# Side-chain replacements in an antibody against an Asp23/Gls24 family protein

The target is an Asp23/Gls24 family envelope stress response protein from Actinomycetota.

Target sequence: MSDQLVITEPEGTVCVPAATLARIVVRAAERADGARVRRPRRGVDVEVAGGSATVTLRLAARYGTVLPQLAEEVQGHVASALEQMCGVEVRSVDLAIEELV

Starting antibody Fv, with its heavy chain (HC) and light chain (LC) each numbered sequentially: VH: EVQLVESGGGLVQPGGSLRLSCAASGFTLSSRLIHWVRQAPGKGLEWVAAIGSKFGNTYYADSVKGRFTISADTSKNTAYLQMNSLRAEDTAVYYCSRYGATGSSAVWGQGTLVTVSS VL: DIQMTQSPSSLSASVGDRVTITCRASQDIFDLLAWYQQKPGKAPKLLIYSASNLKSGVPSRFSGSRSGTDFTLTISSLQPEDFATYYCQQLFDWPFTFGQGTKVEIK

This is the structural model for those sequences.
Amino acid sequence: MSDQLVITEPEGTVCVPAATLARIVVRAAERADGARVRRPRRGVDVEVAGGSATVTLRLAARYGTVLPQLAEEVQGHVASALEQMCGVEVRSVDLAIEELV
Amino acid sequence: EVQLVESGGGLVQPGGSLRLSCAASGFTLSSRLIHWVRQAPGKGLEWVAAIGSKFGNTYYADSVKGRFTISADTSKNTAYLQMNSLRAEDTAVYYCSRYGATGSSAVWGQGTLVTVSS
Amino acid sequence: DIQMTQSPSSLSASVGDRVTITCRASQDIFDLLAWYQQKPGKAPKLLIYSASNLKSGVPSRFSGSRSGTDFTLTISSLQPEDFATYYCQQLFDWPFTFGQGTKVEIK
């Protein structure tokens, strides 16, 4: 049972607990004005294969927000956070905007 | 061979502007984050700014926010730091650096000196 | 912002001594901490990544450890080439703050 992300590098491995990973992603996503992750444990999914990550993220957006711009900001912040903090290359950040609030 | 080379430092008056360049070779900027770190004479290291690899998101220290702009030109494999409204406390050696989060691929340039003085 | 409190600010030691430098983070940063060595006039050099992993080519007398938010760089037997300034940096959240530095001098 794995409750962590394992990052393998030529010099060794780095483990990031799943709760830590979710906090990293949520903090990054919420840097975009108007984005909220309502359920961090269920709203964040990160899959790593071959040194690349695919992120699925479920959001609430503030009513009146320009959704294409919000999506781009969220994708950028999340990708940058994972690349910077966990050393993985991000293949995609897939967003589902499930609520307007 | 992976290298970062800073250029564009010099003497500038308070309130002036200067653009620093960070030329990369041996890797493609679009796949990695680039950071600027500065060090005032006789002082410690201070993180300044970063630009993200995929979507170009930018991040700044509070001390430079609104005055400095980080950018990249992937066709020239070069990152830039545009510094406006310069102050005496911006005097420092400016390094560009590439992260690997694991540190195994971390690269630093040699630094370029910026002096802000009347 | 995450503050990194590094201590001591300087120390004097003899060749062969065991040297310990600490950084404390103001909040949990997990293992996302690096240690650097800097000699005068040079760019910083990475020693330790992810709190405890030795960068390739760095002598094995250097080690890093973590206990909660307390991080330690240890030099098990100080050598003449180890006289330098050492910095920690947290890599958990923007801005990626450094400790204030520790200057290691020969006694």

Every structure and every change in binding described here is a computed prediction, not a measurement.

## HC Tyr99→Phe

Is there any predicted binding benefit from HC Tyr99→Phe?

Result: Yes, a predicted benefit. This mutant becomes the template, the best design so far, on which the next is built.

HC Tyr99, in CDR-H3, rests against target Gln84. Phenylalanine keeps the ring without the hydroxyl, and its backbone hydrogen-bonds to Gln84. HC Ser104 gains a hydrogen bond to target Glu9, while LC Phe96 loses touch with target Met85. Removing the hydroxyl may let the loop settle differently.

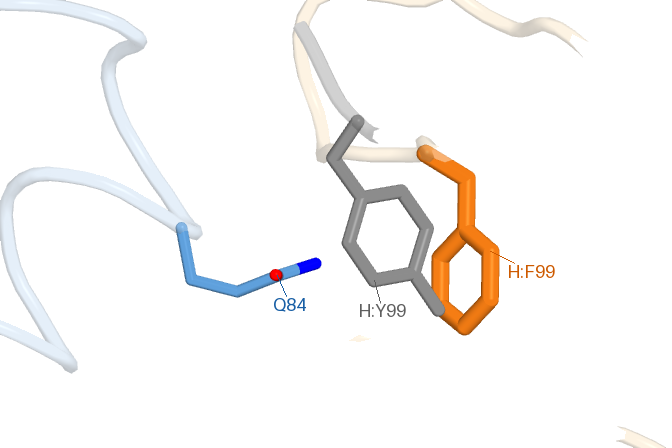
HC Tyr99→Phe beside target Gln84, with the old side chain gray, the new one orange and the target blue. Each close-up shows one of several predicted models, with close polar atoms joined by dashes; the description keeps to bonds found in a majority of the models.

## LC Phe30→Glu and Phe92→Tyr

Would you keep the mutant with LC Phe30→Glu and Phe92→Tyr, or drop it?

Result: Keep it; predicted binding improves. Both replacements join the template.

In CDR-L1, Phe30 lies against target Thr20 and Arg23, whereas glutamate forms a salt bridge with Arg23. In CDR-L3, Tyr92 gives up target Ile24 but stays against Arg27, adding a hydrogen bond from its own backbone. LC Asp93 loses its salt bridge to that arginine. Polar groups plausibly suit this arginine-rich helix, though neither replacement can be credited alone.

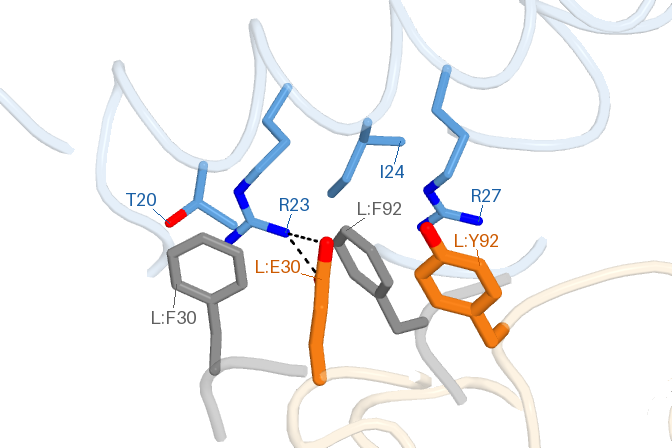
LC Phe92→Tyr and Phe30→Glu with target Thr20, Arg23, Ile24 and Arg27.

## HC Gly52→Leu and LC Trp94→Phe

May I ask whether HC Gly52→Leu with LC Trp94→Phe is bad news for modelled binding?

Result: Yes, it's bad news in the prediction, and the template stands.

HC Leu52, in CDR-H2, reaches target Ala79 and Ser80, where glycine hardly meets the surface. The smaller LC Phe94, however, only grazes target Arg31, on which tryptophan leans. Contacts with target Glu83 also shift: HC Arg32 gains a salt bridge, and HC Leu33 trades packing for a backbone hydrogen bond. Either replacement, or their combination, could be responsible.

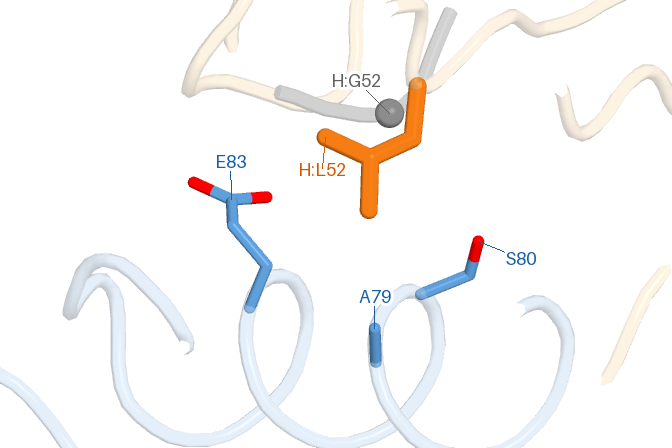
HC Gly52→Leu with target Ala79, Ser80 and Glu83.

## HC Gly52→Leu, HC Asn57→Thr and LC Leu32→Ile

Could you tell me whether HC Gly52→Leu, HC Asn57→Thr and LC Leu32→Ile together improve predicted affinity?

Result: Yes, predicted affinity improves, and all three enter the template.

HC Leu52 again covers target Ala79 and Ser80. HC Thr57 stays against target Gly76 without asparagine's hydrogen bonds, and LC Ile32 meets target Met85 as leucine does. HC Lys54 and Phe55 gain contacts with target Val90, while HC His35 and Ser53 lose hydrogen bonds. A closer nonpolar fit may outweigh those losses. Notice that Leu52 fares differently with different companions.

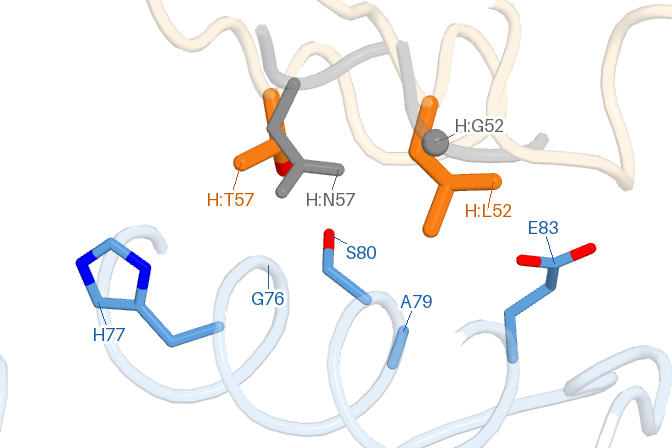
HC Asn57→Thr and Gly52→Leu with target Gly76, His77, Ala79, Ser80 and Glu83.

## HC Leu33→Ala, LC Leu91→Arg and LC Tyr92→Val

Is any binding benefit expected from HC Leu33→Ala, LC Leu91→Arg and LC Tyr92→Val?

Result: None. The set is a large predicted liability and is discarded.

In the template, HC Leu33 spans target Ser80, Glu83 and Gln84, LC Leu91 meets Gln84, and LC Tyr92 holds target Arg27. The mutant cannot be placed reliably, so its contacts are unknown. Shrinking two contact residues while crowding a charged one beside Gln84 probably spoils the fit.

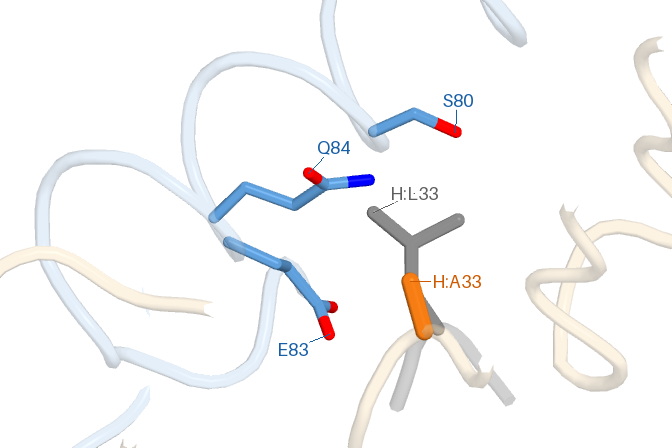
HC Leu33→Ala with target Ser80, Glu83 and Gln84.

## HC Ser31→Glu and LC Phe96→Ser

Would you keep or drop the mutant carrying HC Ser31→Glu and LC Phe96→Ser?

Result: Drop it; computed binding suffers.

HC Ser31, in CDR-H1, hydrogen-bonds to target Glu89, and glutamate puts a like charge there instead. LC Phe96 presses on target Gln84, whereas the small serine finds no lasting contact. HC Leu33 and Tyr59 also lose contacts with target Ser80. Repulsion and lost packing are both candidates, and this pair alone cannot separate them.

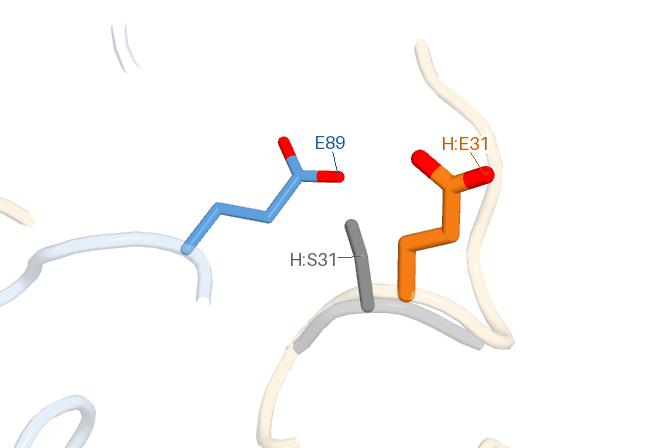
HC Ser31→Glu beside target Glu89.

## HC Ser31→Glu, HC Ser104→Lys and LC Phe96→Ser

If you don't mind my asking, is combining HC Ser31→Glu, HC Ser104→Lys and LC Phe96→Ser bad news for predicted binding?

Result: Yes, it's bad news; predicted binding falls below that of the template, which stays.

Again a like charge faces target Glu89, and target Gln84 loses the LC Phe96 ring. HC Ser104, in CDR-H3, just brushes target Glu11. Lysine might be expected to pair with target Glu9 or Glu11, but it only skims that stretch and brings no rescue.

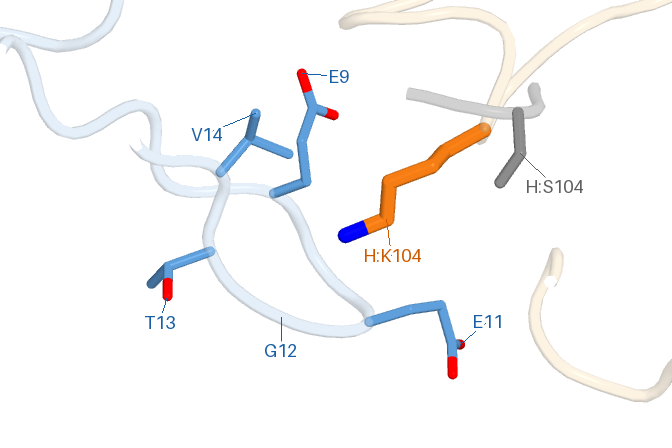
HC Ser104→Lys with target Glu9, Glu11, Gly12, Thr13 and Val14.

## HC Gly100→Asp

I'd be obliged if you could tell me whether HC Gly100→Asp improves modelled affinity.

Result: No, modelled affinity is about steady, so the template keeps glycine.

Glycine has no stable contact here, while aspartate reaches target Gln84, and HC His35 and Ala101 gain hydrogen bonds to that residue. Meanwhile LC Leu91 slips off Gln84 and HC Thr102 off target Met85. The gains and losses may cancel.

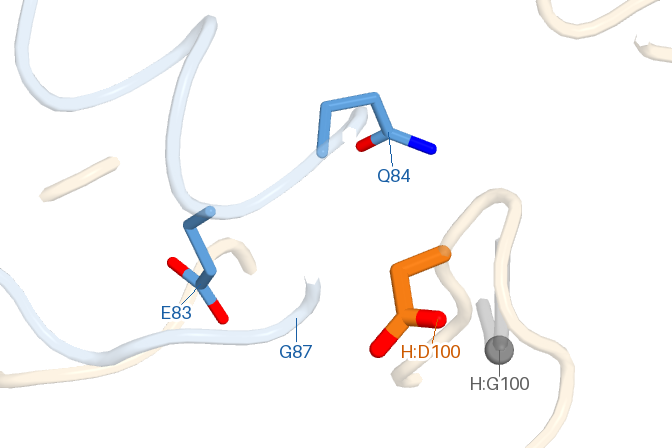
HC Gly100→Asp with target Glu83, Gln84 and Gly87.

## HC Gly56→Ser and LC Asn53→Thr

Any computed binding benefit from HC Gly56→Ser with LC Asn53→Thr?

Result: No benefit and no harm are predicted, and neither is carried forward.

These CDR-H2 and CDR-L2 positions do not consistently touch the target before or after, which likely explains why small polar side chains change so little.

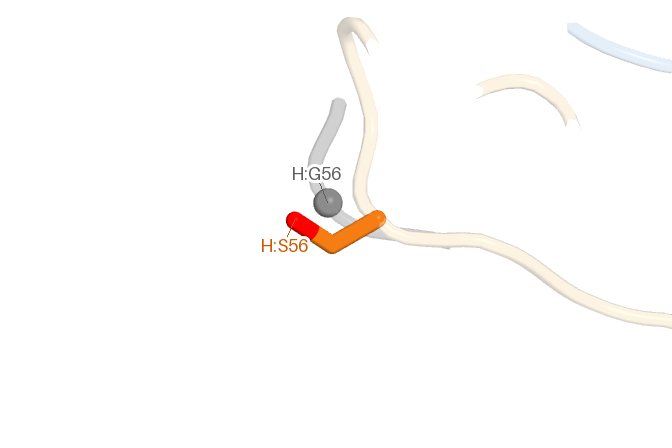
HC Gly56→Ser, with no target residue close enough to draw.

## HC Ser31→Glu and LC Trp94→Phe

Would you keep HC Ser31→Glu with LC Trp94→Phe, or drop it?

Result: Either way; predicted binding hardly shifts. The template is unchanged.

HC Glu31 loses serine's hydrogen bond but still lies against target Glu89. LC Phe94 leaves target Arg31 and finds Ser80. Phenylalanine is thus tolerated here, which suggests that the earlier setback with it depended on the surrounding residues.

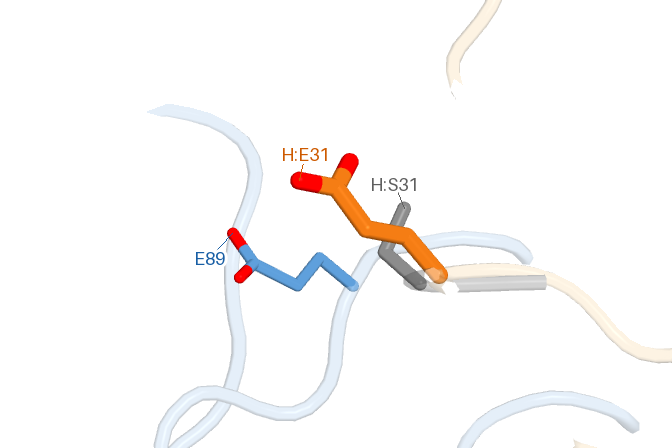
HC Ser31→Glu next to target Glu89.

## HC Phe55→Pro, HC Phe99→Leu and LC Phe96→Leu

May I ask whether HC Phe55→Pro, HC Phe99→Leu and LC Phe96→Leu are bad news for computed binding?

Result: Yes, very bad news; computed binding is far worse, and all three are dropped.

In the template, HC Phe55 nestles among target Gln75, Ala79, Val90 and Val93. LC Phe96 sits against target Gln84, which HC Phe99 now only brushes. No trustworthy complex emerges for the mutant. Losing three rings may remove too much packing surface, and proline may distort CDR-H2, but the blame cannot be apportioned.

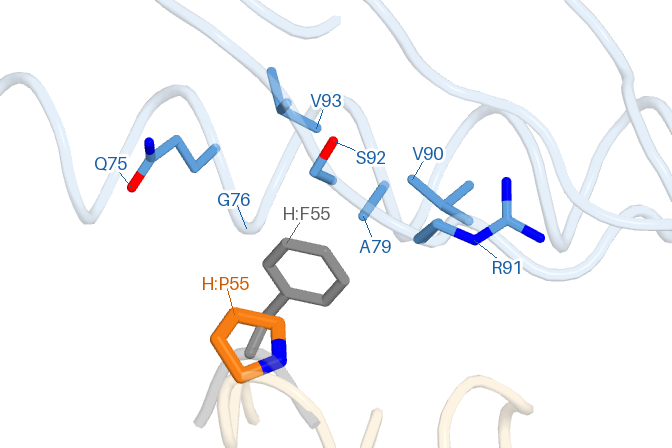
HC Phe55→Pro, laid onto the template's pose, with target Gln75, Gly76, Ala79 and Val90 through Val93.

## HC Gly56→Ser and Ser104→Lys

Could you tell me whether HC Gly56→Ser with Ser104→Lys improves expected affinity?

Result: No, expected affinity holds roughly level, and the template stays.

HC position 56 remains out of contact, and Lys104 lacks even serine's faint touch on target Glu11. HC Arg32 gains a salt bridge to target Glu89, but some packing disappears elsewhere. Merely placing a positive charge near acidic residues seems to earn nothing.

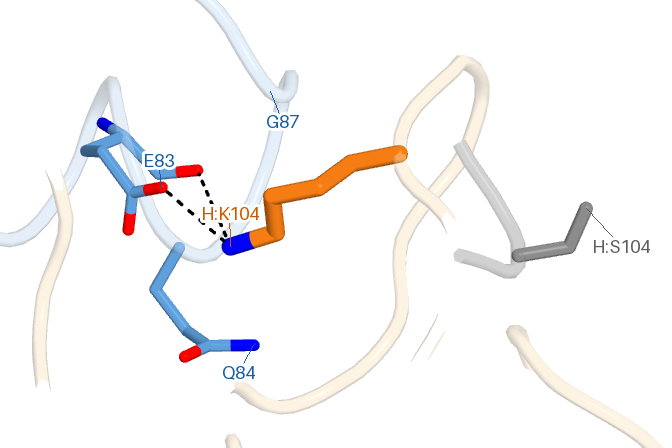
HC Ser104→Lys, with the old binder laid onto the new pose, and target Glu83, Gln84 and Gly87.

## HC Ser31→Glu and Gly103→Thr

Is there any modelled binding benefit from HC Ser31→Glu with Gly103→Thr?

Result: No real benefit or harm is predicted, so neither is kept.

HC Glu31 again sets a like charge against target Glu89. In CDR-H3, Gly103 grazes target Glu9, and threonine adds only glancing contact with Cys86 and Gly87. New hydrogen bonds elsewhere to target Glu83 and Gln84 accompany lost packing against those same residues, perhaps an even trade.

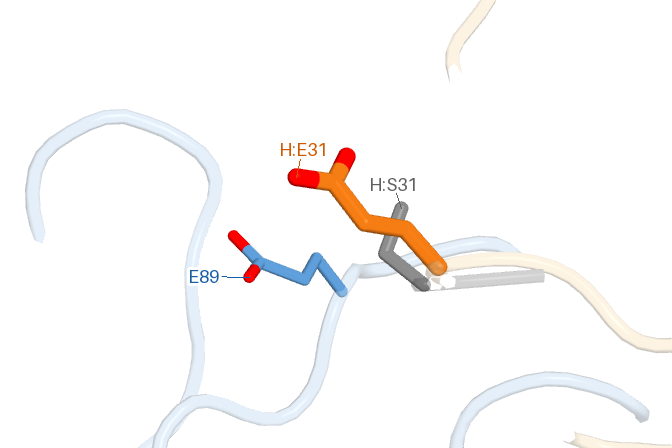
HC Ser31→Glu shown with target Glu89.

## HC Ser31→Glu

Would you keep or drop HC Ser31→Glu on its own?

Result: Either way; modelled binding stays about the same, and serine remains in the template.

The hydrogen bond to target Glu89 goes, but contact persists despite the like charges, perhaps because water screens them at this target loop. This points to LC Phe96→Ser as the likelier cause of the losses in the mutants that carry both.

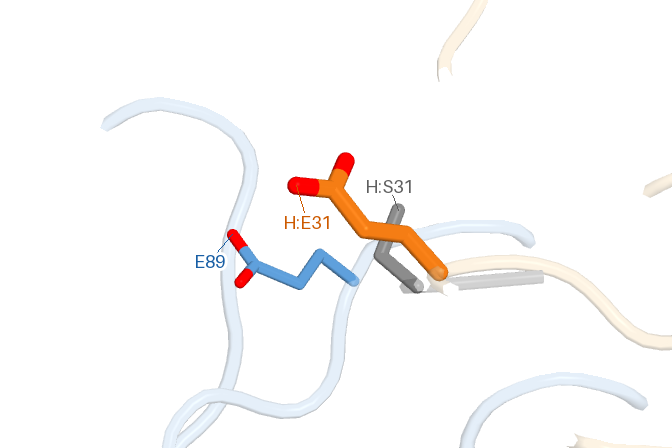
HC Ser31→Glu and the neighboring target Glu89.

## HC Phe55→Ser, HC Phe99→Ile and LC Tyr92→Leu

I would like to ask whether HC Phe55→Ser, HC Phe99→Ile and LC Tyr92→Leu are bad news for predicted binding.

Result: Yes; the predicted loss is large, and the template stands.

This mutant has no dependable placement on the target. Serine is probably too small and polar to cover target Ala79, Val90 and Val93 as HC Phe55 does. Yet the rings near target Gln84 and Arg27 vanish too, so no single cause is established.

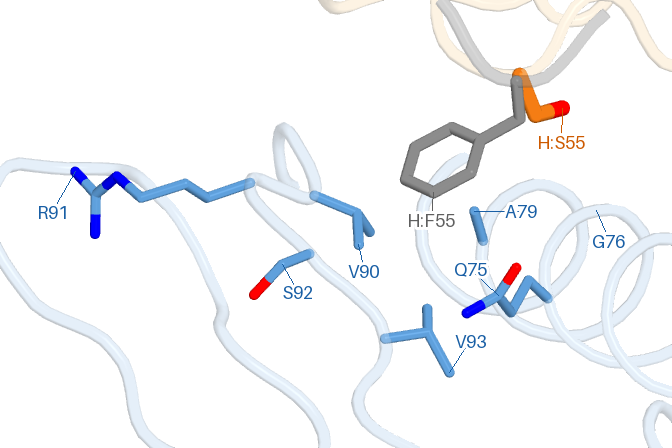
HC Phe55→Ser, laid onto the template's pose, with target Gln75, Gly76, Ala79 and Val90 through Val93.

## HC Arg32→Met

I'd be much obliged if you could tell me whether HC Arg32→Met improves predicted affinity.

Result: No, predicted affinity drops, so arginine stays.

HC Arg32, in CDR-H1, lies against target Glu83 and Glu89 and hydrogen-bonds to the backbone of Gly87. Methionine keeps only the Glu83 contact, and some packing elsewhere is lost. Length alone appears insufficient: this acidic patch seems to favor a positively charged hydrogen-bond donor.

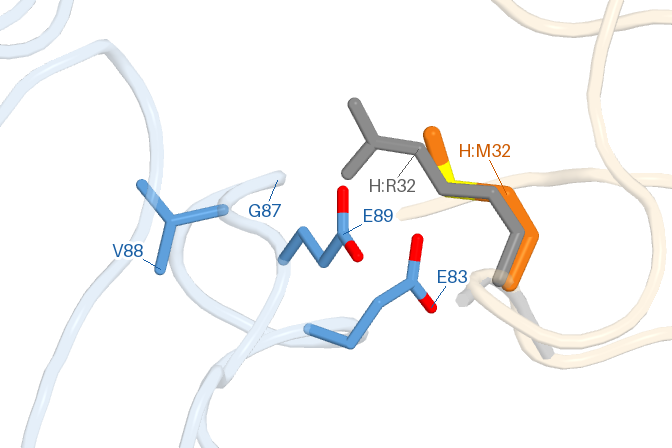
HC Arg32→Met with target Glu83, Gly87, Val88 and Glu89.

## What this target asks of a binder

The overall best design carries HC Gly52→Leu, Asn57→Thr and Tyr99→Phe, with LC Phe30→Glu, Leu32→Ile and Phe92→Tyr. It is predicted to bind far better than the start, and its interface is modelled with confidence.

Its sequence: VH: EVQLVESGGGLVQPGGSLRLSCAASGFTLSSRLIHWVRQAPGKGLEWVAAILSKFGTTYYADSVKGRFTISADTSKNTAYLQMNSLRAEDTAVYYCSRFGATGSSAVWGQGTLVTVSS VL: DIQMTQSPSSLSASVGDRVTITCRASQDIEDILAWYQQKPGKAPKLLIYSASNLKSGVPSRFSGSRSGTDFTLTISSLQPEDFATYYCQQLYDWPFTFGQGTKVEIK

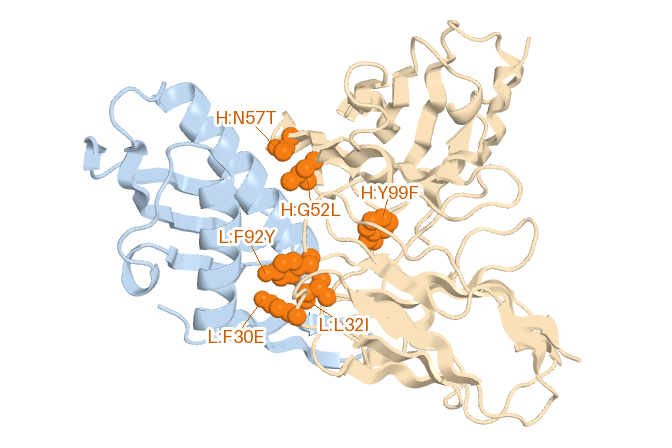
The whole final complex, with the target pale blue, the binder pale orange and the side chains that differ from the start as orange spheres.

The predictions favor substantial nonpolar and aromatic side chains along the target's helical stretch from Gln75 to Cys86. HC Leu33, Leu52 and Phe55 and LC Ile32, Leu91 and Phe96 cover it, with Phe55 also reaching target Val90 and Val93. HC Tyr59 adds hydrogen bonds to target His77 and Ser80.

Around that core, they favor complementary charges and hydrogen bonds. LC Glu30 and Asp93 pair with target Arg23, Arg27 and Arg31, supported by the rings of LC Tyr92 and Trp94. HC Arg32 suits target Glu83 and Glu89, and HC Lys54 bonds to the backbone of target Val90 and Arg91.

Replacements tried at HC 31, 56, 100, 103 and 104 and at LC 53 bring no evident gain. The predictions argue against trading HC Arg32 for methionine, probably against shrinking LC Phe96 to serine, and most strongly against stripping several large contact side chains at once.